The target is the core-binding (CB) domain-containing protein of Xenorhabdus cabanillasii, or possibly one domain of it: MRAAELERNGVSTQNDTEDLTVGDLLHKYLNDPDLGGKAGKTKKYVLNMLLDSDLSKLTLSELSVSHIIEYCKQRRSTGITPSTINHDVSYLTSVLKSAKPIYNIDYVSNPAYEARPLLIQMG

The starting binder is a 91-residue miniprotein: MSDETFEEFRARFERFADHEPSAEVAAFFAEGEDEEFDEEDWEYLFDVLRDPAAIPGGMTDFIRVLRVQLAEEHPEEFERRLRELWEELNR

Backbone model:
């Protein structure tokens, strides 16, 4: 259940670990002075673009390789090159990798990392 | 893939430099005006330029601004990398 309706009433949602979205993690990463804060212009731009995408609305537990592949197929259909998409996915890989060791989030999967060999094979 | 000269290759990218970027992209670069470019910026740009789909319509507004700024701020390095790319594509 999404707890967004209760947040304005002063009740802390369980945003710490249980309902975290890809977008929540992207925000933590981008606002981290040691990680996203030190990122170059391209990485910041790409992560902000991902934050605005439908991928960011998925919870970490919902995020799958299939979601990554479909996002990439959609972008290729608009004319974005495979090389650009592969770079963008590698940046998401870095963000997902930070969840447990940096933010102590109980999440160790990396669907973006798992998708990369298949994306390379697809062209 | 390409049998064009280096000058023809270079000219393909110059045609995209002339128009105003979107307000969203312009604001992004203005906010980061003090930040230096790093090797990931170079790799991102040149991997895009390597893709034959990038020309003439495959570049995003972000990529076009990135190209212009790298060429203006580091003209000798940009020329070197562009010539290396052209040589790679003509092999």
């Amino acid at each position: 259940m999404r707890a967004a309706e209760l947040e304005r009433n002063g009740v802390s949602t369980q945003n710490d670990t249980e309902d975290l979205t890809v977008g929540d993690l992207l925000h933590k990463y981008l606002n981290d002075p040691d990680l996203g804060g030190k990122a170059g212009k391209t990485k910041k731009y790409v992560l902000n673009m991902l934050l605005d995408s439908d991928l960011s609305k998925l919870t970490l537990s919902e995020l799958s390789v299939s979601h990554i592949i479909e996002y990439c197929k959609q972008r290729r259909s608009t004319g974005i090159t495979p090389s650009t998409i592969n770079h963008d996915v590698s940046y998401l890989t870095s963000v997902l990798k930070s969840a447990k060791p940096i933010y102590n989030i109980d999440y160790v999967s990396n669907p973006a990392y798992e998708a990369r060999p298949l994306l390379i094979q697809m062209g | 893939m390409s049998d064009e000269t280096f000058e023809e290759f270079r000219a393909r990218f110059e045609r995209f430099a002339d128009h105003e970027p979107s307000a969203e992209v312009a604001a992004f670069f203005a906010e980061g005006e003090d930040e230096e470019f790093d090797e990931e910026d170079w790799e991102y740009l040149f991997d895009v330029l390597r893709d034959p789909a990038a020309i003439p319509g495959g570049m995003t507004d972000f990529i076009r601004v990135l190209r212009v700024q790298l060429a203006e701020e580091h003209p000798e390095e940009f020329e070197r990398r562009l010539r290396e790319l052209w040589e790679e594509l003509n092999r």

The site spans two helical stretches of the target, K41 to D52 and S83 to Y91, along with loop residues G40, G79, I80 and T81. All structures and all verdicts on binding here come from computation, not measurement.

## Variant 1: position 62

After F to L at position 62, does the binder hold the target more or less avidly?

Less avidly, the prediction suggests. In the binder's fourth helix, F62 rests against target T42 and Y45. Leucine stays hydrophobic but lacks the flat ring that probably suits this surface. The variant cannot be placed reliably on the target, and F62 stays.

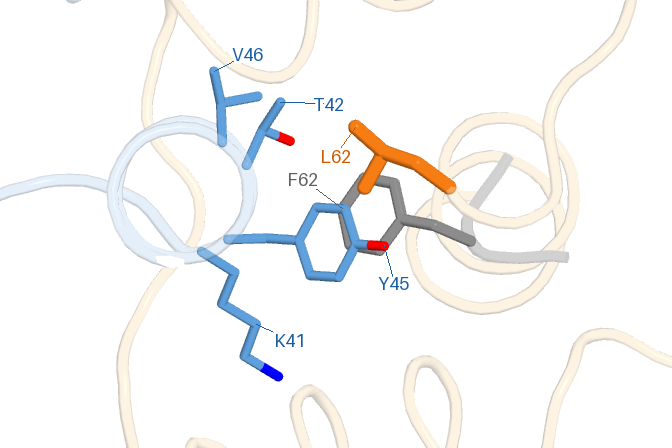
F to L at position 62 near target T42 and Y45, with the old side chain gray, the new one orange and target residues blue. The close-ups each come from a single predicted structure, whose polar contacts are dashed; the text follows the consensus of the predictions, so the two can differ.

## Variant 2: position 41

Does D to E at position 41 undermine the best design so far?

Yes, predicted binding weakens. Binder D41, in the third helix, hydrogen bonds to both the backbone and side chain of target T42. Glutamate keeps the charge, but its extra carbon may overshoot these partners. No dependable binding arrangement emerges, so D41 remains.

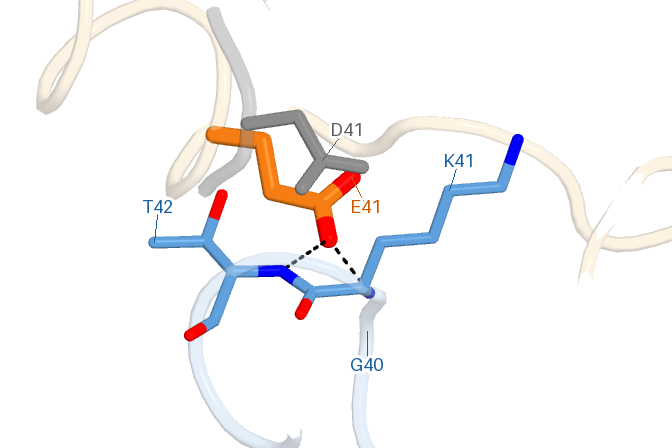
D to E at position 41, with target G40, K41 and T42.

## Variant 3: position 51

Is binding preserved, improved or reduced following D to S at position 51?

Preserved, by computation. Binder loop residue D51 only grazes target T81, P82 and S83, and serine grazes just T81. Binder D41 gains a hydrogen bond to the backbone of target K41. The charge at 51 seems dispensable, but the replacement offers no advantage and is not kept.

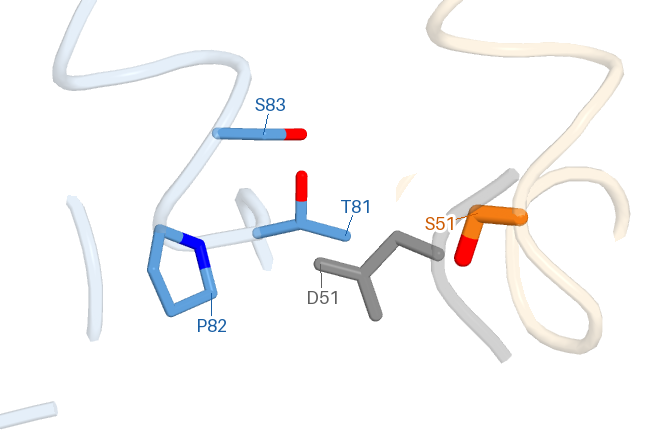
D to S at position 51, with target T81, P82 and S83.

## Variant 4: position 29

Is binding preserved with F to Y at position 29?

No, it is predicted to fall. F29, in the binder's second helix, lies against target K41, whose long carbon chain can suit a nonpolar ring. The added hydroxyl may crowd that spot, though the modelled complex is too uncertain to tell. F29 stays.

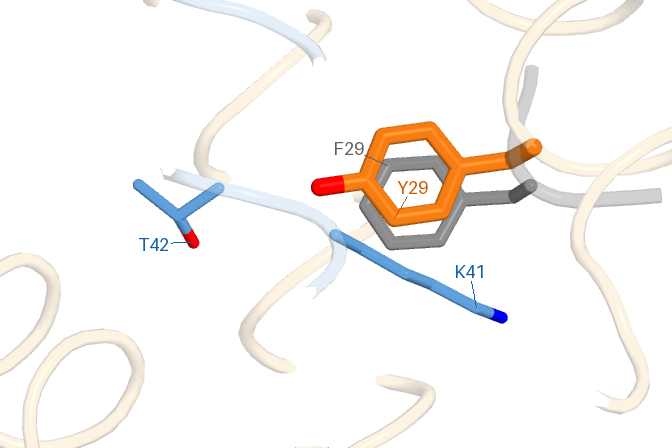
F to Y at position 29, with target K41 and T42.

## Variant 5: position 62

What is the expected outcome of F to M at position 62?

Binding is likely impaired relative to the best design so far. Flexible methionine, like leucine, yields no trustworthy fit when it replaces the ring against target T42 and Y45. Hydrophobicity alone appears insufficient, and the replacement is dropped.

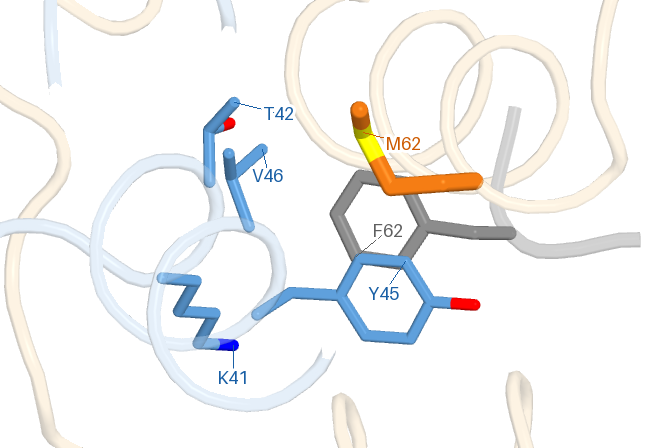
F to M at position 62, with target K41, T42, Y45 and V46.

## Variant 6: position 25

Would the variant with V to T at position 25 bind less well than the best design so far?

No, about as well in the model. V25, in the binder's second helix, sits against target Y45, while the similarly shaped but more polar threonine only brushes it. Elsewhere, binder T60 meets target I80, and binder Y44 leaves target T84. These shifts may offset one another; V25 is retained.

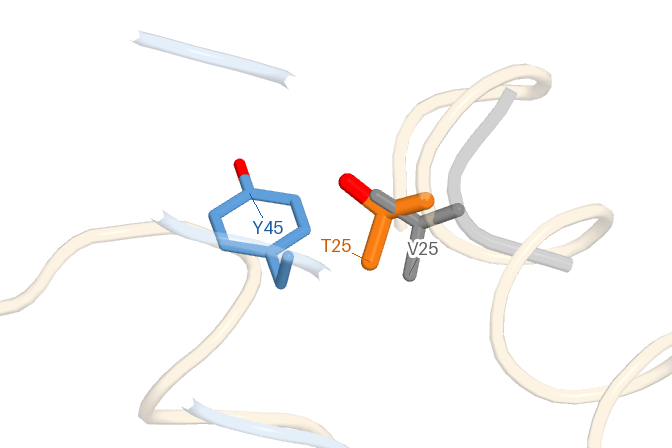
V to T at position 25, with target Y45.

## Variant 7: positions 28 and 35

After F to Y at position 28 and E to R at position 35, is binding more or less avid?

Apparently neither; predicted binding looks unchanged. F28, in the binder's second helix, touches target K41, K44 and Y45. Tyrosine gives up K44 but adds hydrogen bonds to the backbone of K41 and Y45. Binder loop residue E35 has a backbone hydrogen bond to target K41 and a salt bridge with K44, whereas arginine makes no lasting contact. Binder F37 also leaves target K41, and binder Y44 leaves T84. Gains may balance losses, and neither replacement is kept.

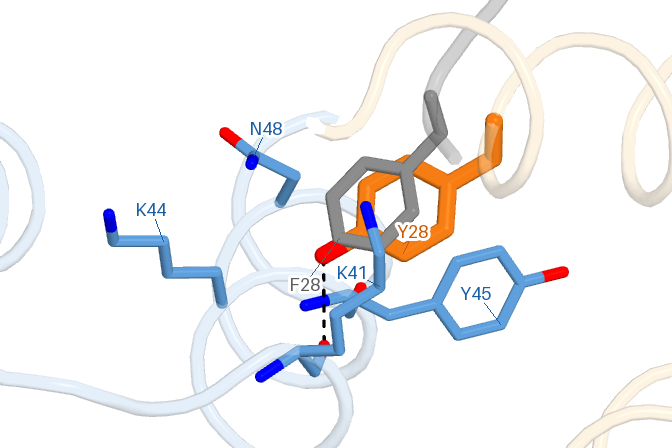
F to Y at position 28, with target K41, K44, Y45 and N48.

## Variant 8: position 48

Does V to I at position 48 undermine the best design so far?

No, it is predicted to keep pace. Either branched side chain on the binder's third helix rests against target T84, and binder A54 now reaches target T81. The extra carbon seems tolerated without being useful, so V48 stays.

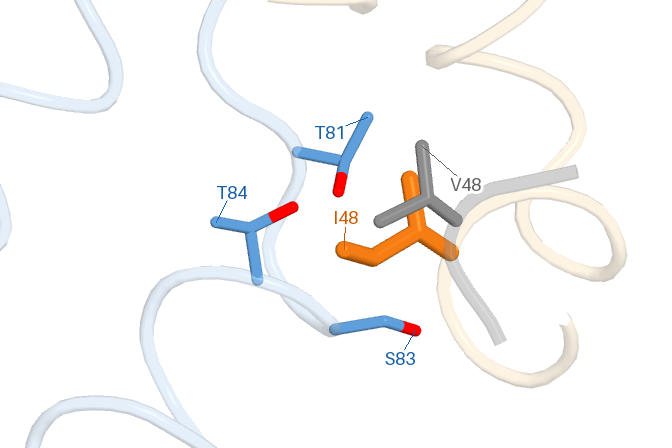
V to I at position 48, with target T81, S83 and T84.

## Variant 9: position 40

Is binding preserved, improved or reduced following E to Y at position 40?

Reduced, according to the prediction. E40, in the binder's third helix, leans on target Y91. Tyrosine adds bulk and removes a negative charge near a lysine-rich stretch of the target. Either could matter, but with no reliable model of the complex the cause remains open. E40 stays.

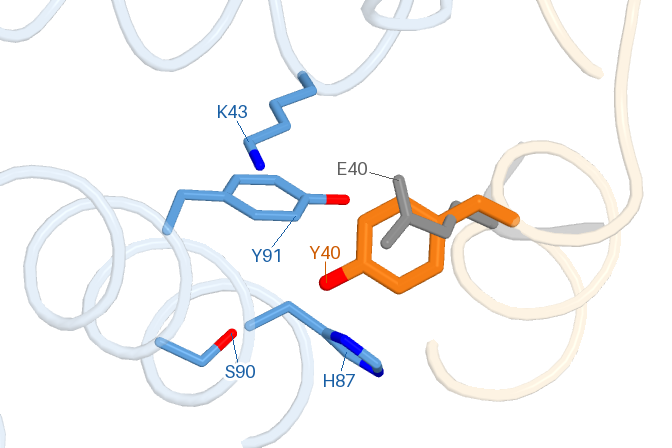
E to Y at position 40, with target K43, H87, S90 and Y91.

## Variant 10: positions 29 and 58

Is binding preserved with F to N at position 29 and G to M at position 58?

No, computed binding declines, and the binder's placement becomes uncertain. Asparagine removes the ring lying against target K41. Methionine adds a side chain in a binder loop where glycine just skims target G79. Lost nonpolar contact or a strained loop could be responsible, and both replacements are discarded.

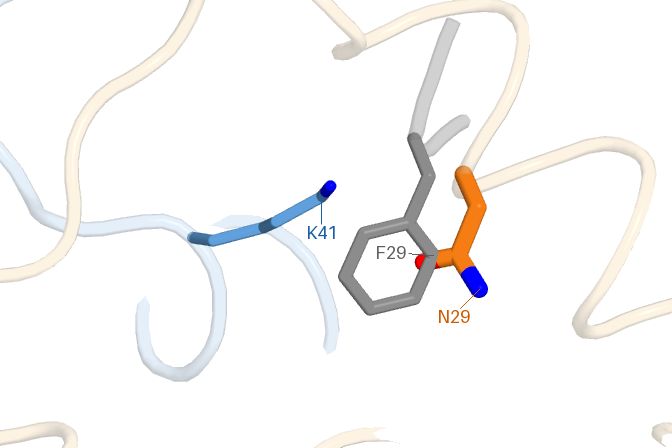
F to N at position 29, with target K41.

## Variant 11: positions 24 and 28

What is the expected outcome of E to R at position 24 and F to H at position 28?

Binding is likely improved. E24, in the binder's second helix, has no persistent target partner. Arginine lies along target Y45 and M49, hydrogen bonds to the backbone of N48 and forms a salt bridge with D52. Binder H28 keeps phenylalanine's contacts with target K41, K44 and Y45 and adds a hydrogen bond to the K41 backbone. Binder Y44 loses target T84. Either replacement or both could explain the gain, and the pair is carried forward in the new best design so far.

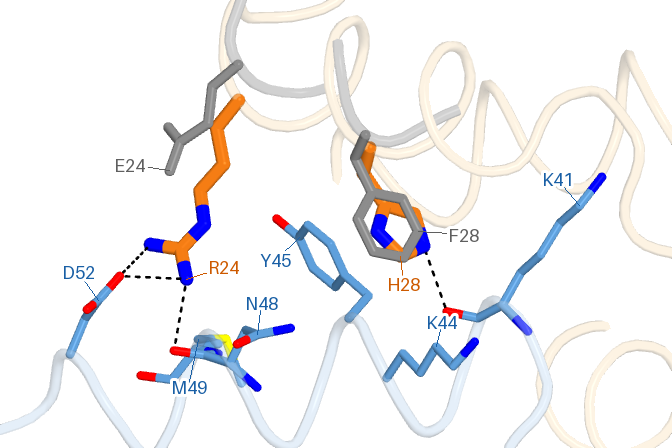
E to R at position 24 and F to H at position 28, with target K41, K44, Y45, N48, M49 and D52.

## Variant 12: positions 41 and 44

Would the variant with D to R at position 41 and Y to S at position 44 bind less well?

Yes, far less well by prediction, with no credible docked arrangement. Arginine replaces the short acid that hydrogen bonds to target T42 and brings positive charge toward target lysines. Serine removes a ring on the binder's third helix that touches target T42, V46, H87 and Y91 and hydrogen bonds to D88. Their shares of the loss cannot be separated, and neither is kept.

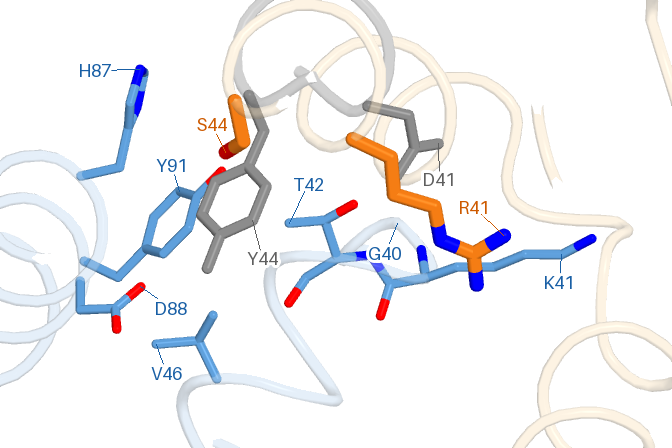
D to R at position 41 and Y to S at position 44, laid onto the earlier design's pose, with target K41, T42, V46, H87, D88 and Y91.

## Variant 13: positions 35 and 60

After E to Y at position 35 and T to F at position 60, is binding more or less avid?

Less avid, the model suggests. Binder Y35 touches target G40 and K41 and hydrogen bonds to the K41 backbone, but cannot form the salt bridge with K44. In another binder loop, F60 loses threonine's contact with target I80. Hydrogen bonds from binder G32 to target K41 and binder D51 to target S83 also disappear. New contacts from binder H28 and E31 to target K41, and binder E40 to target Y91, apparently do not compensate. Both replacements are dropped.

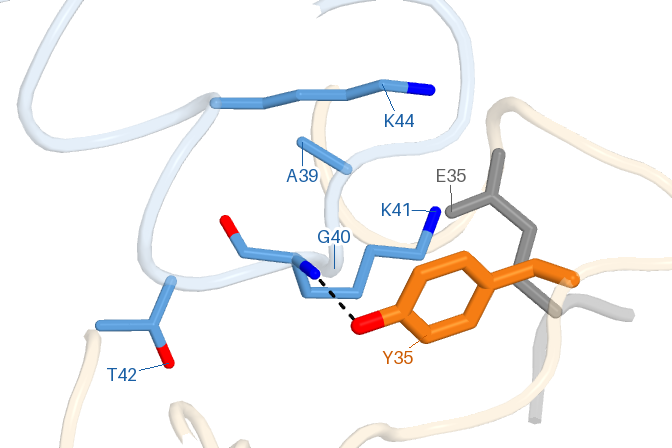
E to Y at position 35, with target G40, K41 and K44.

## Variant 14: position 44

Does Y to F at position 44 undermine the best design so far?

No, predicted binding holds level. Phenylalanine loses the hydrogen bond to target D88 and the contacts with V46 and Y91, but keeps T42 and H87 and adds T84. Binder D41 gains a hydrogen bond to the target K41 backbone, while binder D47 no longer rests against target H87. The hydroxyl seems optional, though Y44 is retained.

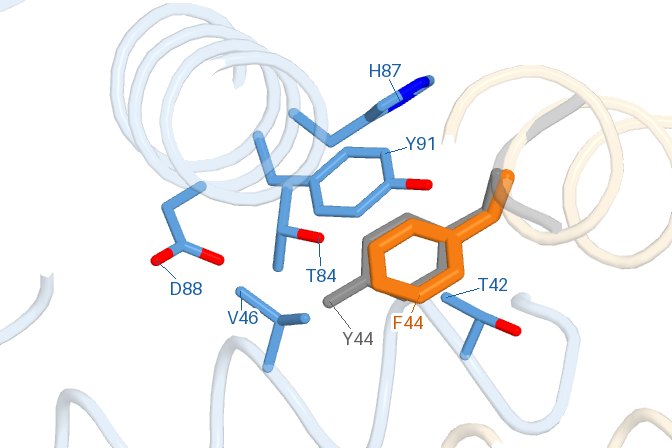
Y to F at position 44, with target T42, V46, T84, H87, D88 and Y91.

## Variant 15: position 32

Is binding preserved, improved or reduced following G to R at position 32?

Improved, by computation. G32, in the binder's second helix, offers target K41 only a backbone hydrogen bond. Arginine keeps that bond and lays its side chain against K41, although binder H28 now has less contact with that lysine. The added surface, and perhaps a steadier helix, seem to outweigh repulsion from nearby target K44. R32 is carried forward.

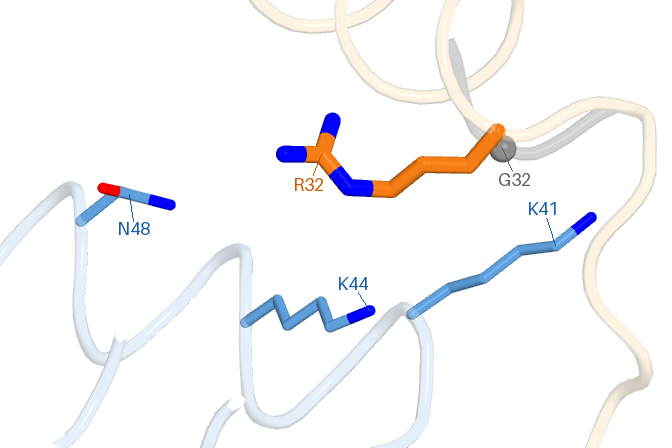
G to R at position 32, with target K41, K44 and N48.

## Variant 16: position 32

Is binding preserved with R to H at position 32?

Yes, it is expected to be essentially preserved. Histidine keeps both the backbone hydrogen bond and the side-chain contact with target K41, without placing a full positive charge beside K44. This suggests that covering K41 matters more than charge here. R32 stays.

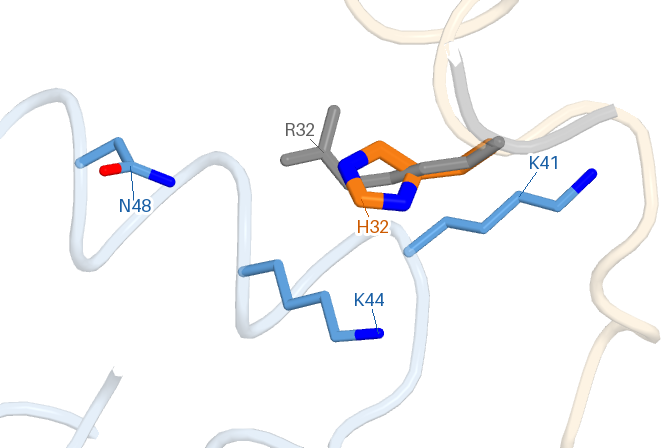
R to H at position 32, with target K41, K44 and N48.

## Variant 17: position 28

What is the expected outcome of H to F at position 28?

Binding is likely impaired. Phenylalanine touches target K41, K44 and Y45 but cannot make histidine's hydrogen bond to the K41 backbone. Binder R24 also loses its bond to target N48, and binder R32 moves away from target K41 and K44. This lone reversal shows that H28 helps in the present design, probably through its polar ring, so it stays.

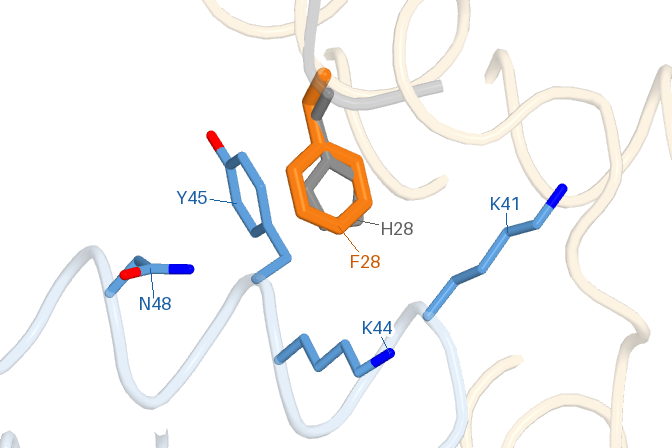
H to F at position 28, with target K41, K44, Y45 and N48.

## Variant 18: position 62

Would the variant with F to Y at position 62 bind less well than the best design so far?

No, it is predicted to bind better. Tyrosine keeps the ring against target T42 and Y45 and adds hydrogen bonds to the backbone and side chain of T42. Unlike leucine and methionine, it preserves the aromatic shape, and its hydroxyl plausibly supplies the gain. Y62 is kept.

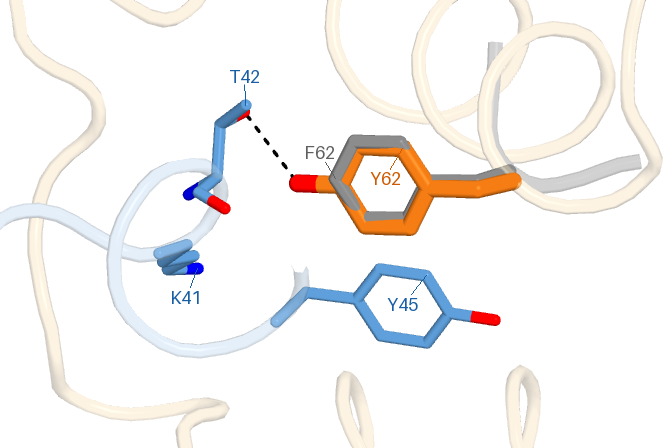
F to Y at position 62, with target K41, T42 and Y45.

## What the target wants

The best design overall carries R24, H28, R32 and Y62: MSDETFEEFRARFERFADHEPSARVAAHFAEREDEEFDEEDWEYLFDVLRDPAAIPGGMTDYIRVLRVQLAEEHPEEFERRLRELWEELNR

It is predicted to bind far better than the starting binder, and its interface is modelled with confidence.

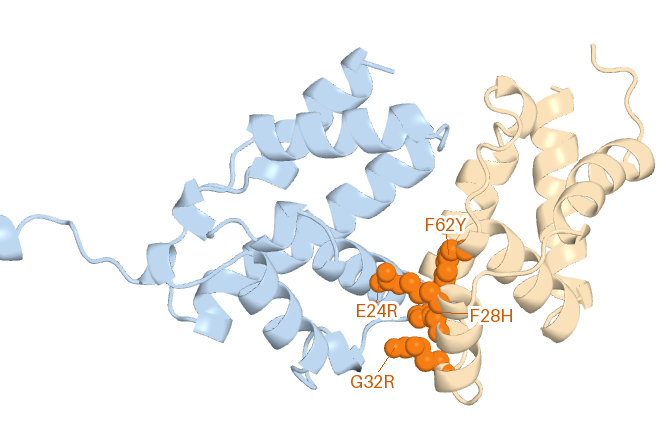
The whole final complex, with the target pale blue, the binder pale orange and side chains that differ from the start as orange spheres.

The predictions favor a binder that surrounds target K41, T42 and Y45. Near K41, they favor histidine at binder position 28, phenylalanine at 29 and arginine or histidine at 32. For T42, they favor short, acidic D41 and an aromatic ring at 62, preferably tyrosine, which also covers Y45. Either tyrosine or phenylalanine at binder position 44 spans target T42 and H87. Binder R24 reaches target N48 and D52, and binder E35 pairs with target K44, though neither is tested alone. Binder positions 25, 48 and 51 tolerate the modest replacements tried.

The predictions argue against leucine or methionine at binder position 62, glutamate at 41, tyrosine at 29 or 40, and a return to phenylalanine at 28. Above all, they disfavor combining arginine at 41 with serine at 44.